User: A single aspartate stands out on this target, a RimJ/RimL-family protein N-acetyltransferase from Cytophagales, because two lysines of a 65-residue minibinder pair with it. I want to take changes to that binder one at a time.
Target sequence: MITLAPLRPEHVGHFYRWIRDPEVIEYSLSAFQTMTTEAQIDDWFARTLRDDSSLNLGVFRQGTNELLGYAGISGISRLNQSGEYFIFLGERACWGQGVGTEVTKQVLVLGFTQLHLNRIMLTVSEPNVGGVRAYEKAGFRVEGRLREACLRNGQFHDKLIMSVLKAEW
Starting binder sequence: MKSFEEEIEELKERLLGASSPIKRIKIYAEANYVVEERRGEGPLTRRERELAEAFYRAYLASLRQ

In silico complex, binder last:
């Protein structure tokens, strides 16, 4: 249902639109919580395109050039053979259709088989029930809780720490 | 406008010069996208298949480094 491929300079315009949608932003990546101008988005996107220390790929609807979001693995430690999974799906029309689970599974394949990682972790705001369900379906398990680690809509919420090990995968 | 052959050969050159696994995975993902886009136009010719296979063999070899 989706294809992972590199982001290209022409894709930046999608992020201008997505950042302005409150429902898209609510439990999105921390970087997006503070970006409000096109100049800030341009700077972030240029850094993302050039970042060879993290795996980052565009999420495309299979058989099309329709960009749905981006995903990958950051914080890669060669010493510990570990990394942090991230995903951002800006197109609300694709939510609730298993896209998040499919992207997560494809990125785990890359991380375990091609980056040779042993552990891939993530954090997710507890109220993001859809995200938590998608990660569980992809094989992530809750391993901890960061008390009041995010502030959204004037309220503090816990973040869950979830992970998957290569042996479990 | 680049032909499929030019794109795959260019990707192979970039792959051979890539210094990190992350760069190689991005090049691999780009190649998959190019092949899928080309297949949407019809079956690959024999030459196109040979070039894609050569790229894939080079990628697999790079995983052993």
């Amino acid at each position: 249902m989706i294809t992972l491929a590199p982001l290209r300079p022409e894709h930046v315009g999608h992020f201008y639109r997505w950042i302005r949608d409150p429902e898209v932003i609510e439990y999105s990546l921390s970087a997006f919580q503070t970006m409000t101008t096109e100049a800030q988005i341009d700077d972030w996107f240029a850094r993302t395109l050039r970042d060879d220390s993290s795996l980052n790929l565009g999420v495309f609807r299979q058989g099309t050039n329709e960009l749905l979001g981006y995903a990958g693995i950051s914080g890669i430690s060669r010493l510990n053979q570990s990394g942090e999974y991230f995903i951002f799906l800006g197109e609300r029309a694709c939510w609730g259709q298993g896209v998040g689970t499919e992207v997560t599974k494809q990125v785990l394949v890359l991380g375990f088989t091609q980056l040779h990682l042993n552990r891939i972790m993530l954090t997710v705001s507890e109220p993001n029930v859809g995200g938590v369900r998608a990660y569980e379906k992809a094989g992530f398990r809750v391993e901890g809780r960061l008390r009041e680690a995010c502030l959204r809509n004037g309220q503090f919420h816990d973040k869950l720490i979830m992970s998957v090990l290569k042996a479990e995968w | 406008m680049k032909s499929f052959e030019e794109e795959i050969e260019e990707l192979k050159e970039r792959l051979l010069g890539a210094s990190s696994p992350i760069k190689r995975i991005k090049i691999y993902a780009e190649a998959n996208y190019v092949v899928e886009e080309r297949r949407g136009e019809g079956p690959l010719t024999r030459r196109e298949r040979e070039l894609a296979e050569a790229f894939y063999r080079a990628y697999l070899a790079s995983l052993r480094q």
Which aspartate is it, and what lies around it?

Advisor: It is the target's Asp52, in a loop. Binder Lys23 and Lys26 both form salt bridges with it, and Lys26 also hydrogen-bonds to the backbone of Asp51. Beside that acidic spot lies a greasy patch with Leu55, Leu110 and Leu115, and further along are Thr3, Pro6, Arg8 and Asn65. Binder helix 2 covers most of this, with helix 3 adding Tyr59 and Leu63 against Gln114. All of this, structures and binding effects alike, is computed; nothing has been measured in a laboratory.

User: The first candidate pairs Ile22→Met with Ile25→Ser, both in helix 2. Ile22 packs against target Asp52, Ser53, Ser54 and Ile76; Ile25 packs against Leu55, Leu110, Gln114 and Leu115. What's the predicted verdict: tighter, looser or the same?

Advisor: Much looser, by prediction. The model no longer settles on a dependable arrangement, so no new contacts can be read. Small, polar serine probably suits the leucines poorly, though the two swaps can't be separated. The baseline stays.

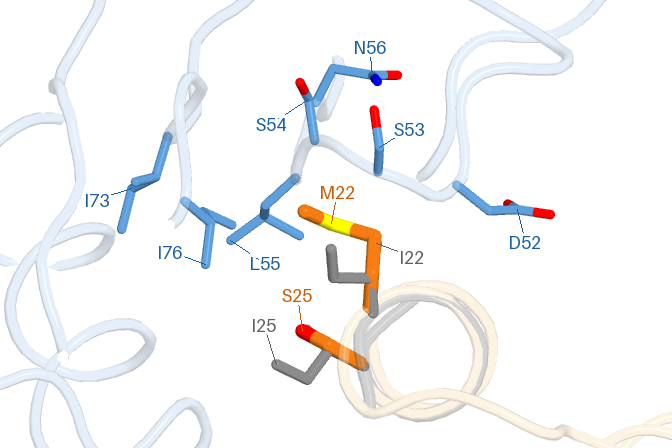
Ile22→Met and Ile25→Ser laid onto the earlier design's pose near target Asp52, Ser53, Ser54 and Ile76, with old side chains gray, new ones orange and the target's residues blue. Throughout, dashed lines are the polar contacts of just the one model drawn; the description keeps to bonds found in a majority of the models.

User: Next, Ile22→Gln with Glu37→Asp. Ile22 has the contacts just described, while Glu37 only grazes target Asn65. Is this candidate predicted to hold the target more firmly than the baseline does?

Advisor: No, far less firmly, according to the prediction. Again there is no reliable arrangement from which to read contacts. Glutamine is polar where isoleucine was greasy, which may cost packing near Ile76, but Glu37→Asp came along too. The baseline is unchanged.

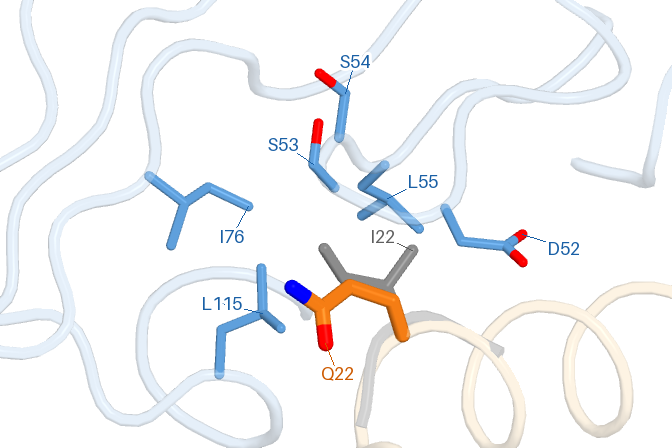
Ile22→Gln beside target Asp52, Ser53, Ser54 and Ile76.

User: What about Pro21→Lys with Ile22→Leu? Pro21 sits at the start of helix 2 and just brushes target Leu115; Ile22 packs as before. What consequence is predicted for binding?

Advisor: Binding is predicted to become weaker, a plain step down. Leu22 still packs on Ser53, Ser54 and Ile76 and adds Leu55 and Leu115, but it gives up Asp52. Lys21 merely skims Gln114 and His116, and the unchanged Lys23 loses its packing on Asp52. The altered fit around Asp52 may matter, though neither swap can be singled out. The baseline holds.

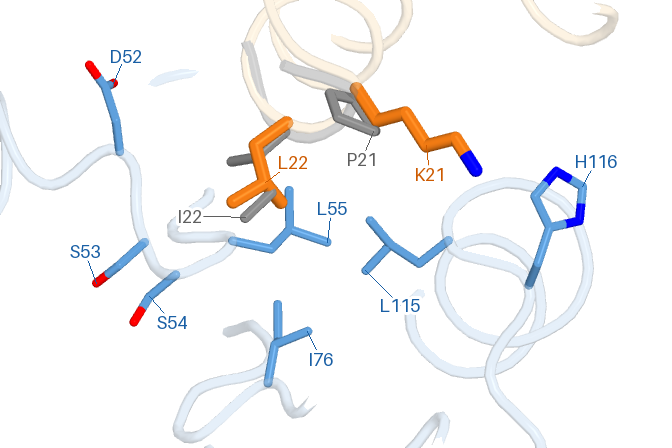
Pro21→Lys and Ile22→Leu near target Asp52, Ile76, Leu115 and His116.

User: Now Ile25→Thr with Glu30→Val. Ile25 packs on Leu55, Leu110, Gln114 and Leu115, and Glu30 packs on target Pro6 and forms a salt bridge with Arg8. Could this pair boost predicted binding?

Advisor: No, it is predicted to reduce binding sharply. No trustworthy contacts emerge for either new residue. Threonine is more polar than isoleucine, and valine cannot pair with Arg8's charge; either loss could contribute. The baseline remains.

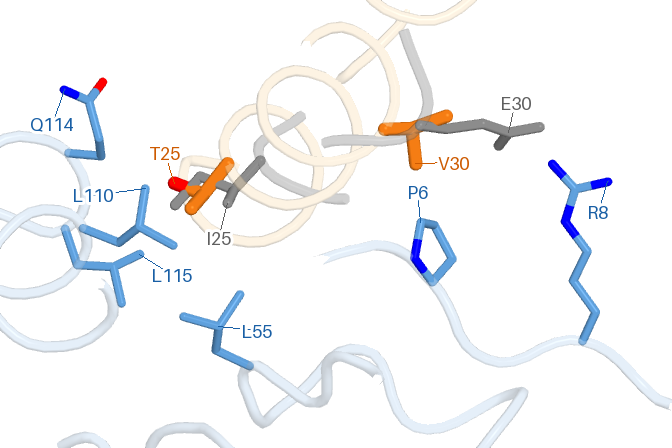
Ile25→Thr and Glu30→Val near target Pro6, Arg8, Leu55 and Leu115.

User: Then Ile22→Lys with Lys23→Arg. Ile22 packs on Asp52, Ser53, Ser54 and Ile76; Lys23 packs on Asp52 and forms a salt bridge with it. Is predicted binding lost?

Advisor: Yes, it declines heavily in the prediction. The modelled arrangement is too uncertain to give new contacts. Arg23 keeps the positive charge, so a likelier problem is charged Lys22 replacing a greasy side chain, but that is only an inference. The baseline stays put.

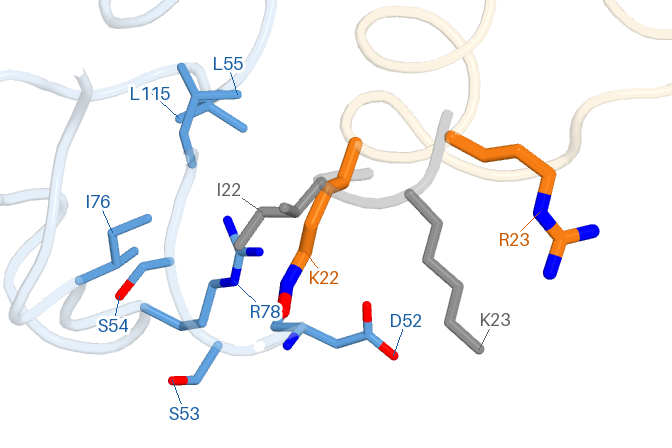
Ile22→Lys and Lys23→Arg near target Asp52, Ser53, Ser54 and Ile76.

User: Ile25→Ala with Glu36→Met is next. Ile25 packs on the leucine patch and Gln114, while Glu36 hydrogen-bonds to target Thr3. Tighter, looser or the same, as predicted?

Advisor: Much looser in the prediction, again without a pose firm enough to read. Alanine is probably too small to fill the space beside the leucines, and methionine cannot replace glutamate's charged hydrogen-bonding group. The two effects are entangled, and the baseline is kept.

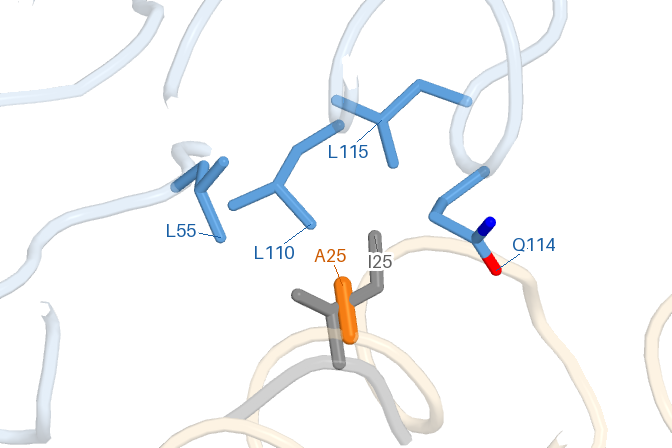
Ile25→Ala near target Leu55, Leu110, Gln114 and Leu115.

User: Consider Ala29→Val with Glu37→Met. Ala29 lightly touches target Leu4, Ala5, Pro6 and Leu57, and Glu37 grazes Asn65. Would the model have this candidate holding the target more firmly than the baseline?

Advisor: Yes, more firmly, by a plain predicted margin, and it becomes the new baseline. Val29 packs on Leu4, Leu57 and Leu110, and Met37 packs on Gly63. Tyr28 gains packing on Gln114 and Glu36 on Thr3, while Ile25 lets go of Leu110. Larger greasy side chains probably cover more of the surface, though the pair shares the credit.

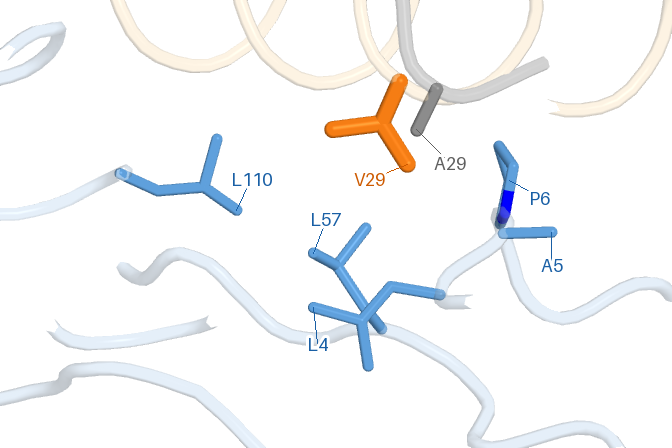
Ala29→Val near target Leu4, Leu57 and Leu110.

User: From that baseline, take Ile25→Ala with Glu36→Phe. Ile25 now packs on Leu55, Gln114 and Leu115; Glu36 hydrogen-bonds to Thr3 and Gln62 and packs on Thr3. What does the prediction say happens to binding?

Advisor: It becomes plainly weaker. Ala25 only grazes Leu55 and Leu115, and Phe36 finds no steady contact on the target, though Met37 picks up packing on Thr3. Lost bulk at 25 and lost hydrogen bonds at 36 both fit the decline. The baseline is retained.

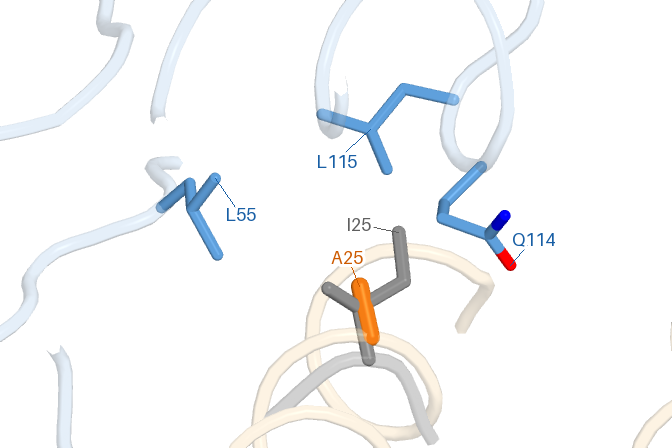
Ile25→Ala near target Leu55, Gln114 and Leu115.

User: How about Glu30→Ile with Tyr33→Leu? Glu30 now packs on Pro6. Tyr33 packs on Thr3 and Ala5 and hydrogen-bonds to Asn65 and to the backbone of Thr64. Could this pair improve predicted binding?

Advisor: No, it likely reduces binding, by a plain predicted step. Ile30 still packs on Pro6 and Leu33 on Thr3 and Ala5, but leucine cannot make tyrosine's hydrogen bonds, a likely cost. Elsewhere, Ile25 loses Leu55, Val29 loses Leu4, and Lys26 loses its hydrogen bond to the backbone of Asp51. The baseline survives.

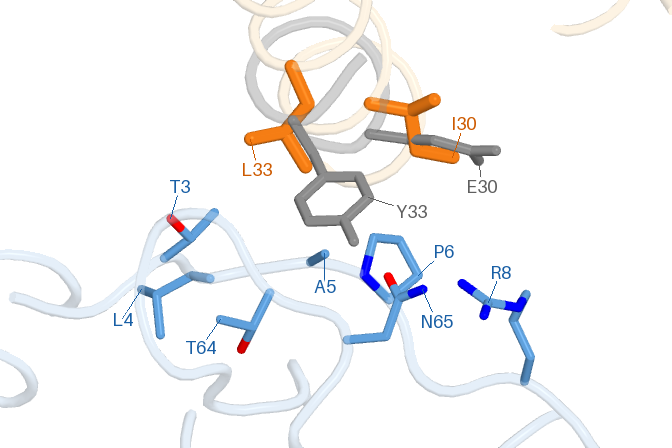
Glu30→Ile and Tyr33→Leu near target Thr3, Ala5, Pro6, Thr64 and Asn65.

User: Next come Pro21→Ser and Val29→Ile. Pro21 now brushes target Arg78, and Val29 packs on Leu4, Leu57 and Leu110. Is predicted binding lost?

Advisor: Yes, it declines plainly in the model. Ser21 touches Arg78 as lightly as proline did. Ile29 trades Leu4 for Ala5 while keeping Leu57 and Leu110, and Ile25 loses Leu55. The extra bulk at 29 may fit less well, but serine could also play a part. The baseline carries on.

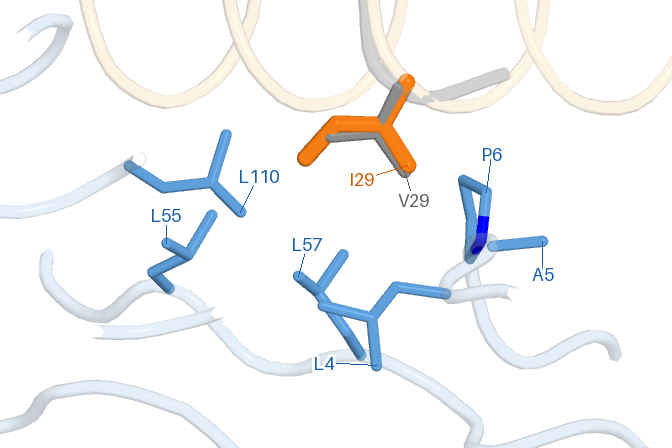
Val29→Ile near target Leu4, Ala5, Leu57 and Leu110.

User: Then Lys23→Gln with Tyr33→Asp. Lys23 packs on and pairs with Asp52; Tyr33 has the Thr3, Ala5, Thr64 and Asn65 contacts. What is the predicted verdict: tighter, looser or the same?

Advisor: Looser, plainly so in the prediction. Gln23 still packs on Asp52 and hydrogen-bonds to it, but has no charge for a salt bridge. Asp33 keeps only Thr3. Lys26 loses the Asp51 backbone and Glu36 loses Thr3. Aspartate is smaller than tyrosine and has no aromatic ring, which may explain part of the loss. The baseline is not replaced.

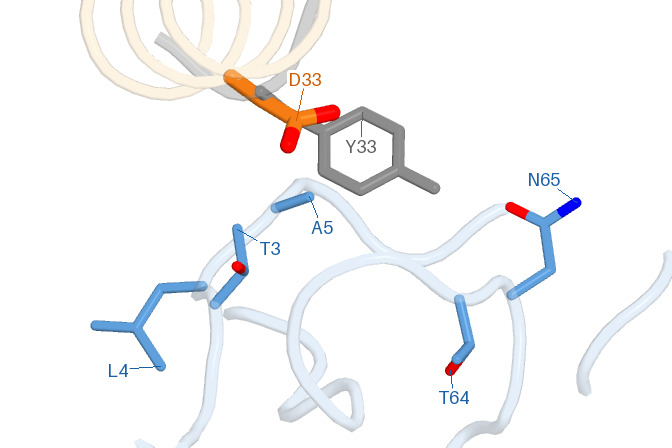
Tyr33→Asp near target Thr3, Ala5, Thr64 and Asn65.

User: Now Ile25→Val with Lys26→Arg. Ile25 packs on Leu55, Gln114 and Leu115; Lys26 packs on Leu55 and hydrogen-bonds to the backbone of Asp51. Is the target predicted to be held more firmly than by the baseline?

Advisor: Yes, plainly more firmly as modelled, and this is the new baseline. Val25 keeps all three of isoleucine's contacts. Arg26 keeps the Asp51 hydrogen bond and gains a salt bridge with Asp52, while Ile22 loses its packing there. The added charge pairing may help, but the swaps were not tested apart.

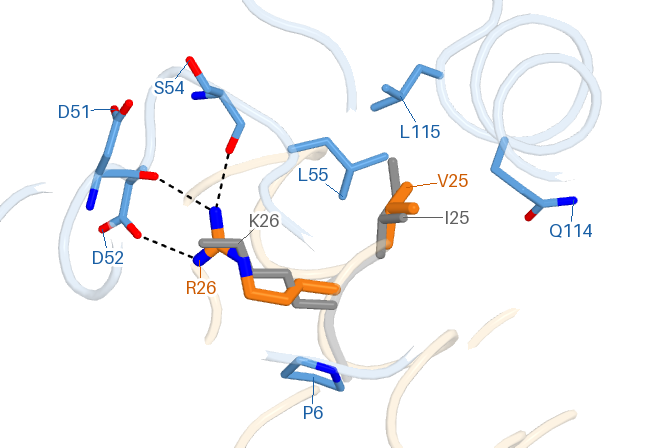
Ile25→Val and Lys26→Arg near target Asp51, Asp52, Leu55 and Leu115.

User: Building on that, try Arg26→Leu with Gly40→Ala. Arg26 has the Asp51 and Asp52 contacts you just gave; Gly40 has no steady contact with the target. What consequence is predicted?

Advisor: Essentially none; predicted binding is about unchanged. Leu26 drops both polar contacts but packs on Leu55 and Leu57, and Ala40 still touches nothing steadily. Greasy packing may make up for the lost charge pairing. With no clear gain, the baseline stays.

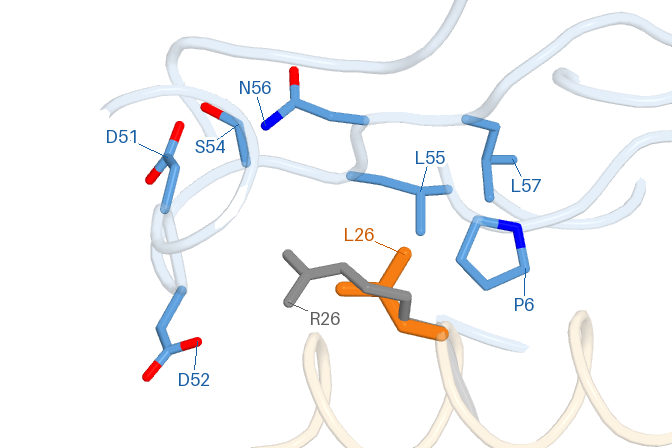
Arg26→Leu near target Asp51, Asp52, Leu55 and Leu57.

User: What of Val25→Ile with Glu36→Lys? Val25 packs on Leu55, Gln114 and Leu115; Glu36 hydrogen-bonds to Thr3 and Gln62 and packs on Thr3. Could it boost predicted binding?

Advisor: No, a plain reduction is predicted. Ile25 makes the same three contacts as valine, whereas Lys36 keeps only packing on Gln62. Ile22 regains Asp52 but loses Ser53 and Ile76. Reversing the charge at 36 probably costs its hydrogen bonds, though position 25 changed too. The baseline is kept.

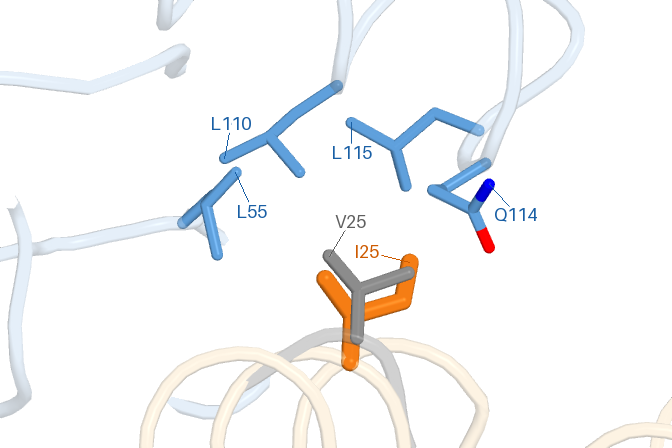
Val25→Ile near target Leu55, Leu110, Gln114 and Leu115.

User: Take Pro21→Leu with Leu51→Ala. Pro21 barely reaches Leu115, and Leu51, in helix 3, has no steady contact with the target. Is predicted binding lost here?

Advisor: No, it is plainly gained in the prediction, and the baseline moves to this candidate. Leu21 now packs on Leu115, a greasy match that may account for the gain. Ala51 still makes no steady contact, so the contacts don't show whether it helps.

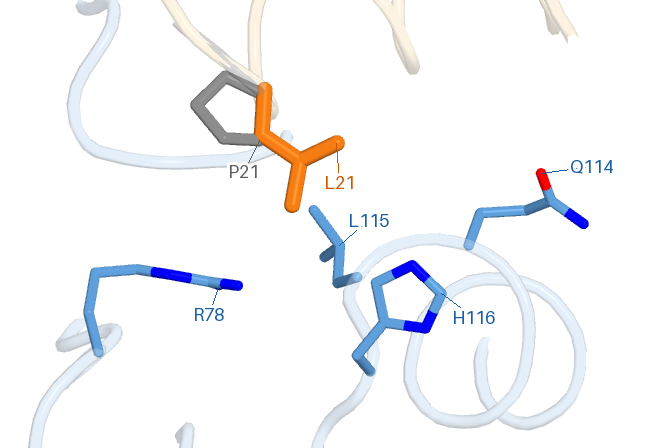
Pro21→Leu near target Arg78, Gln114, Leu115 and His116.

User: On top of that, Lys23→Tyr with Val29→Met. Lys23 packs on and pairs with Asp52; Val29 packs on Leu4, Leu57 and Leu110. Tighter, looser or the same, by prediction?

Advisor: Much looser, the model predicts. Tyr23 still packs on Asp52 but cannot form the salt bridge, a plausible cost. Met29 keeps all of valine's contacts. Arg26 gains a hydrogen bond to the backbone of Leu49; Glu36 trades Gln62 for the backbone of Gly63, and Tyr28 loses Leu110. These shifts don't fully explain so large a drop. The baseline stands.

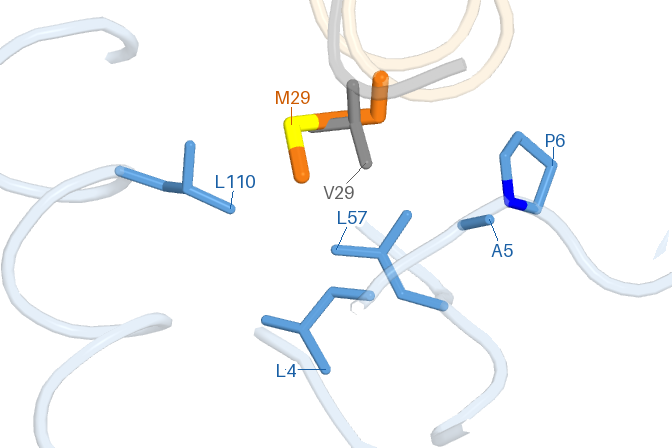
Val29→Met near target Leu4, Ala5, Leu57 and Leu110.

User: Which design is best overall, then?

Advisor: The one with Pro21→Leu and Leu51→Ala, which also carries Ala29→Val, Glu37→Met, Ile25→Val and Lys26→Arg. It is predicted to bind far more strongly than the start.
Best binder sequence: MKSFEEEIEELKERLLGASSLIKRVRIYVEANYVVEMRRGEGPLTRREREAAEAFYRAYLASLRQ

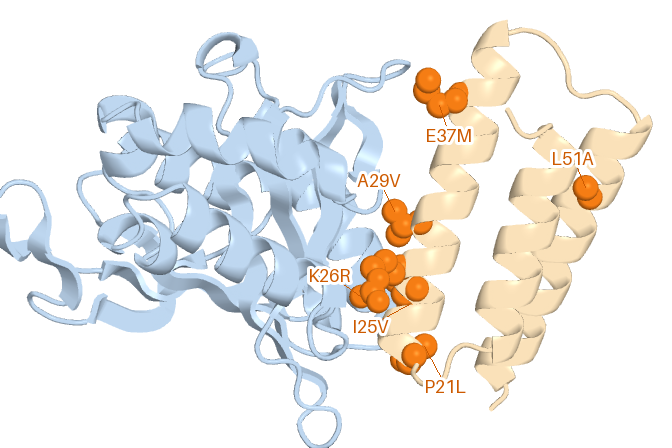
The whole complex, with the target pale blue, the binder pale orange and the side chains that differ from the start shown as orange spheres.

User: So what does this target want from a binder?

Advisor: The predictions favor one helix that is greasy on the leucine side and charged or hydrogen-bonding elsewhere. Position 25 wants a branched, greasy side chain: valine or isoleucine keeps Leu55, Gln114 and Leu115 in contact, while every candidate with serine, threonine or alanine falls back. Position 29 looks best as valine, and 21 as leucine against Leu115, though each came with a partner. Isoleucine at 22 outlasts methionine, glutamine, leucine and lysine, always in paired tests.

For the polar contacts, keep Lys23 facing Asp52, Tyr33 near Thr64 and Asn65, and Glu36 by Thr3 and Gln62; every candidate that replaces one of them is predicted to be weaker, again with a second swap present. Glu30, near Pro6 and Arg8, is also worth keeping. Position 26 is more tolerant, since arginine and leucine come out about level, and methionine at 37 is favored alongside Val29. What to avoid is polar or undersized residues facing the leucines, and swaps that give up the charge facing Asp52 or the hydrogen bonds of Tyr33 and Glu36.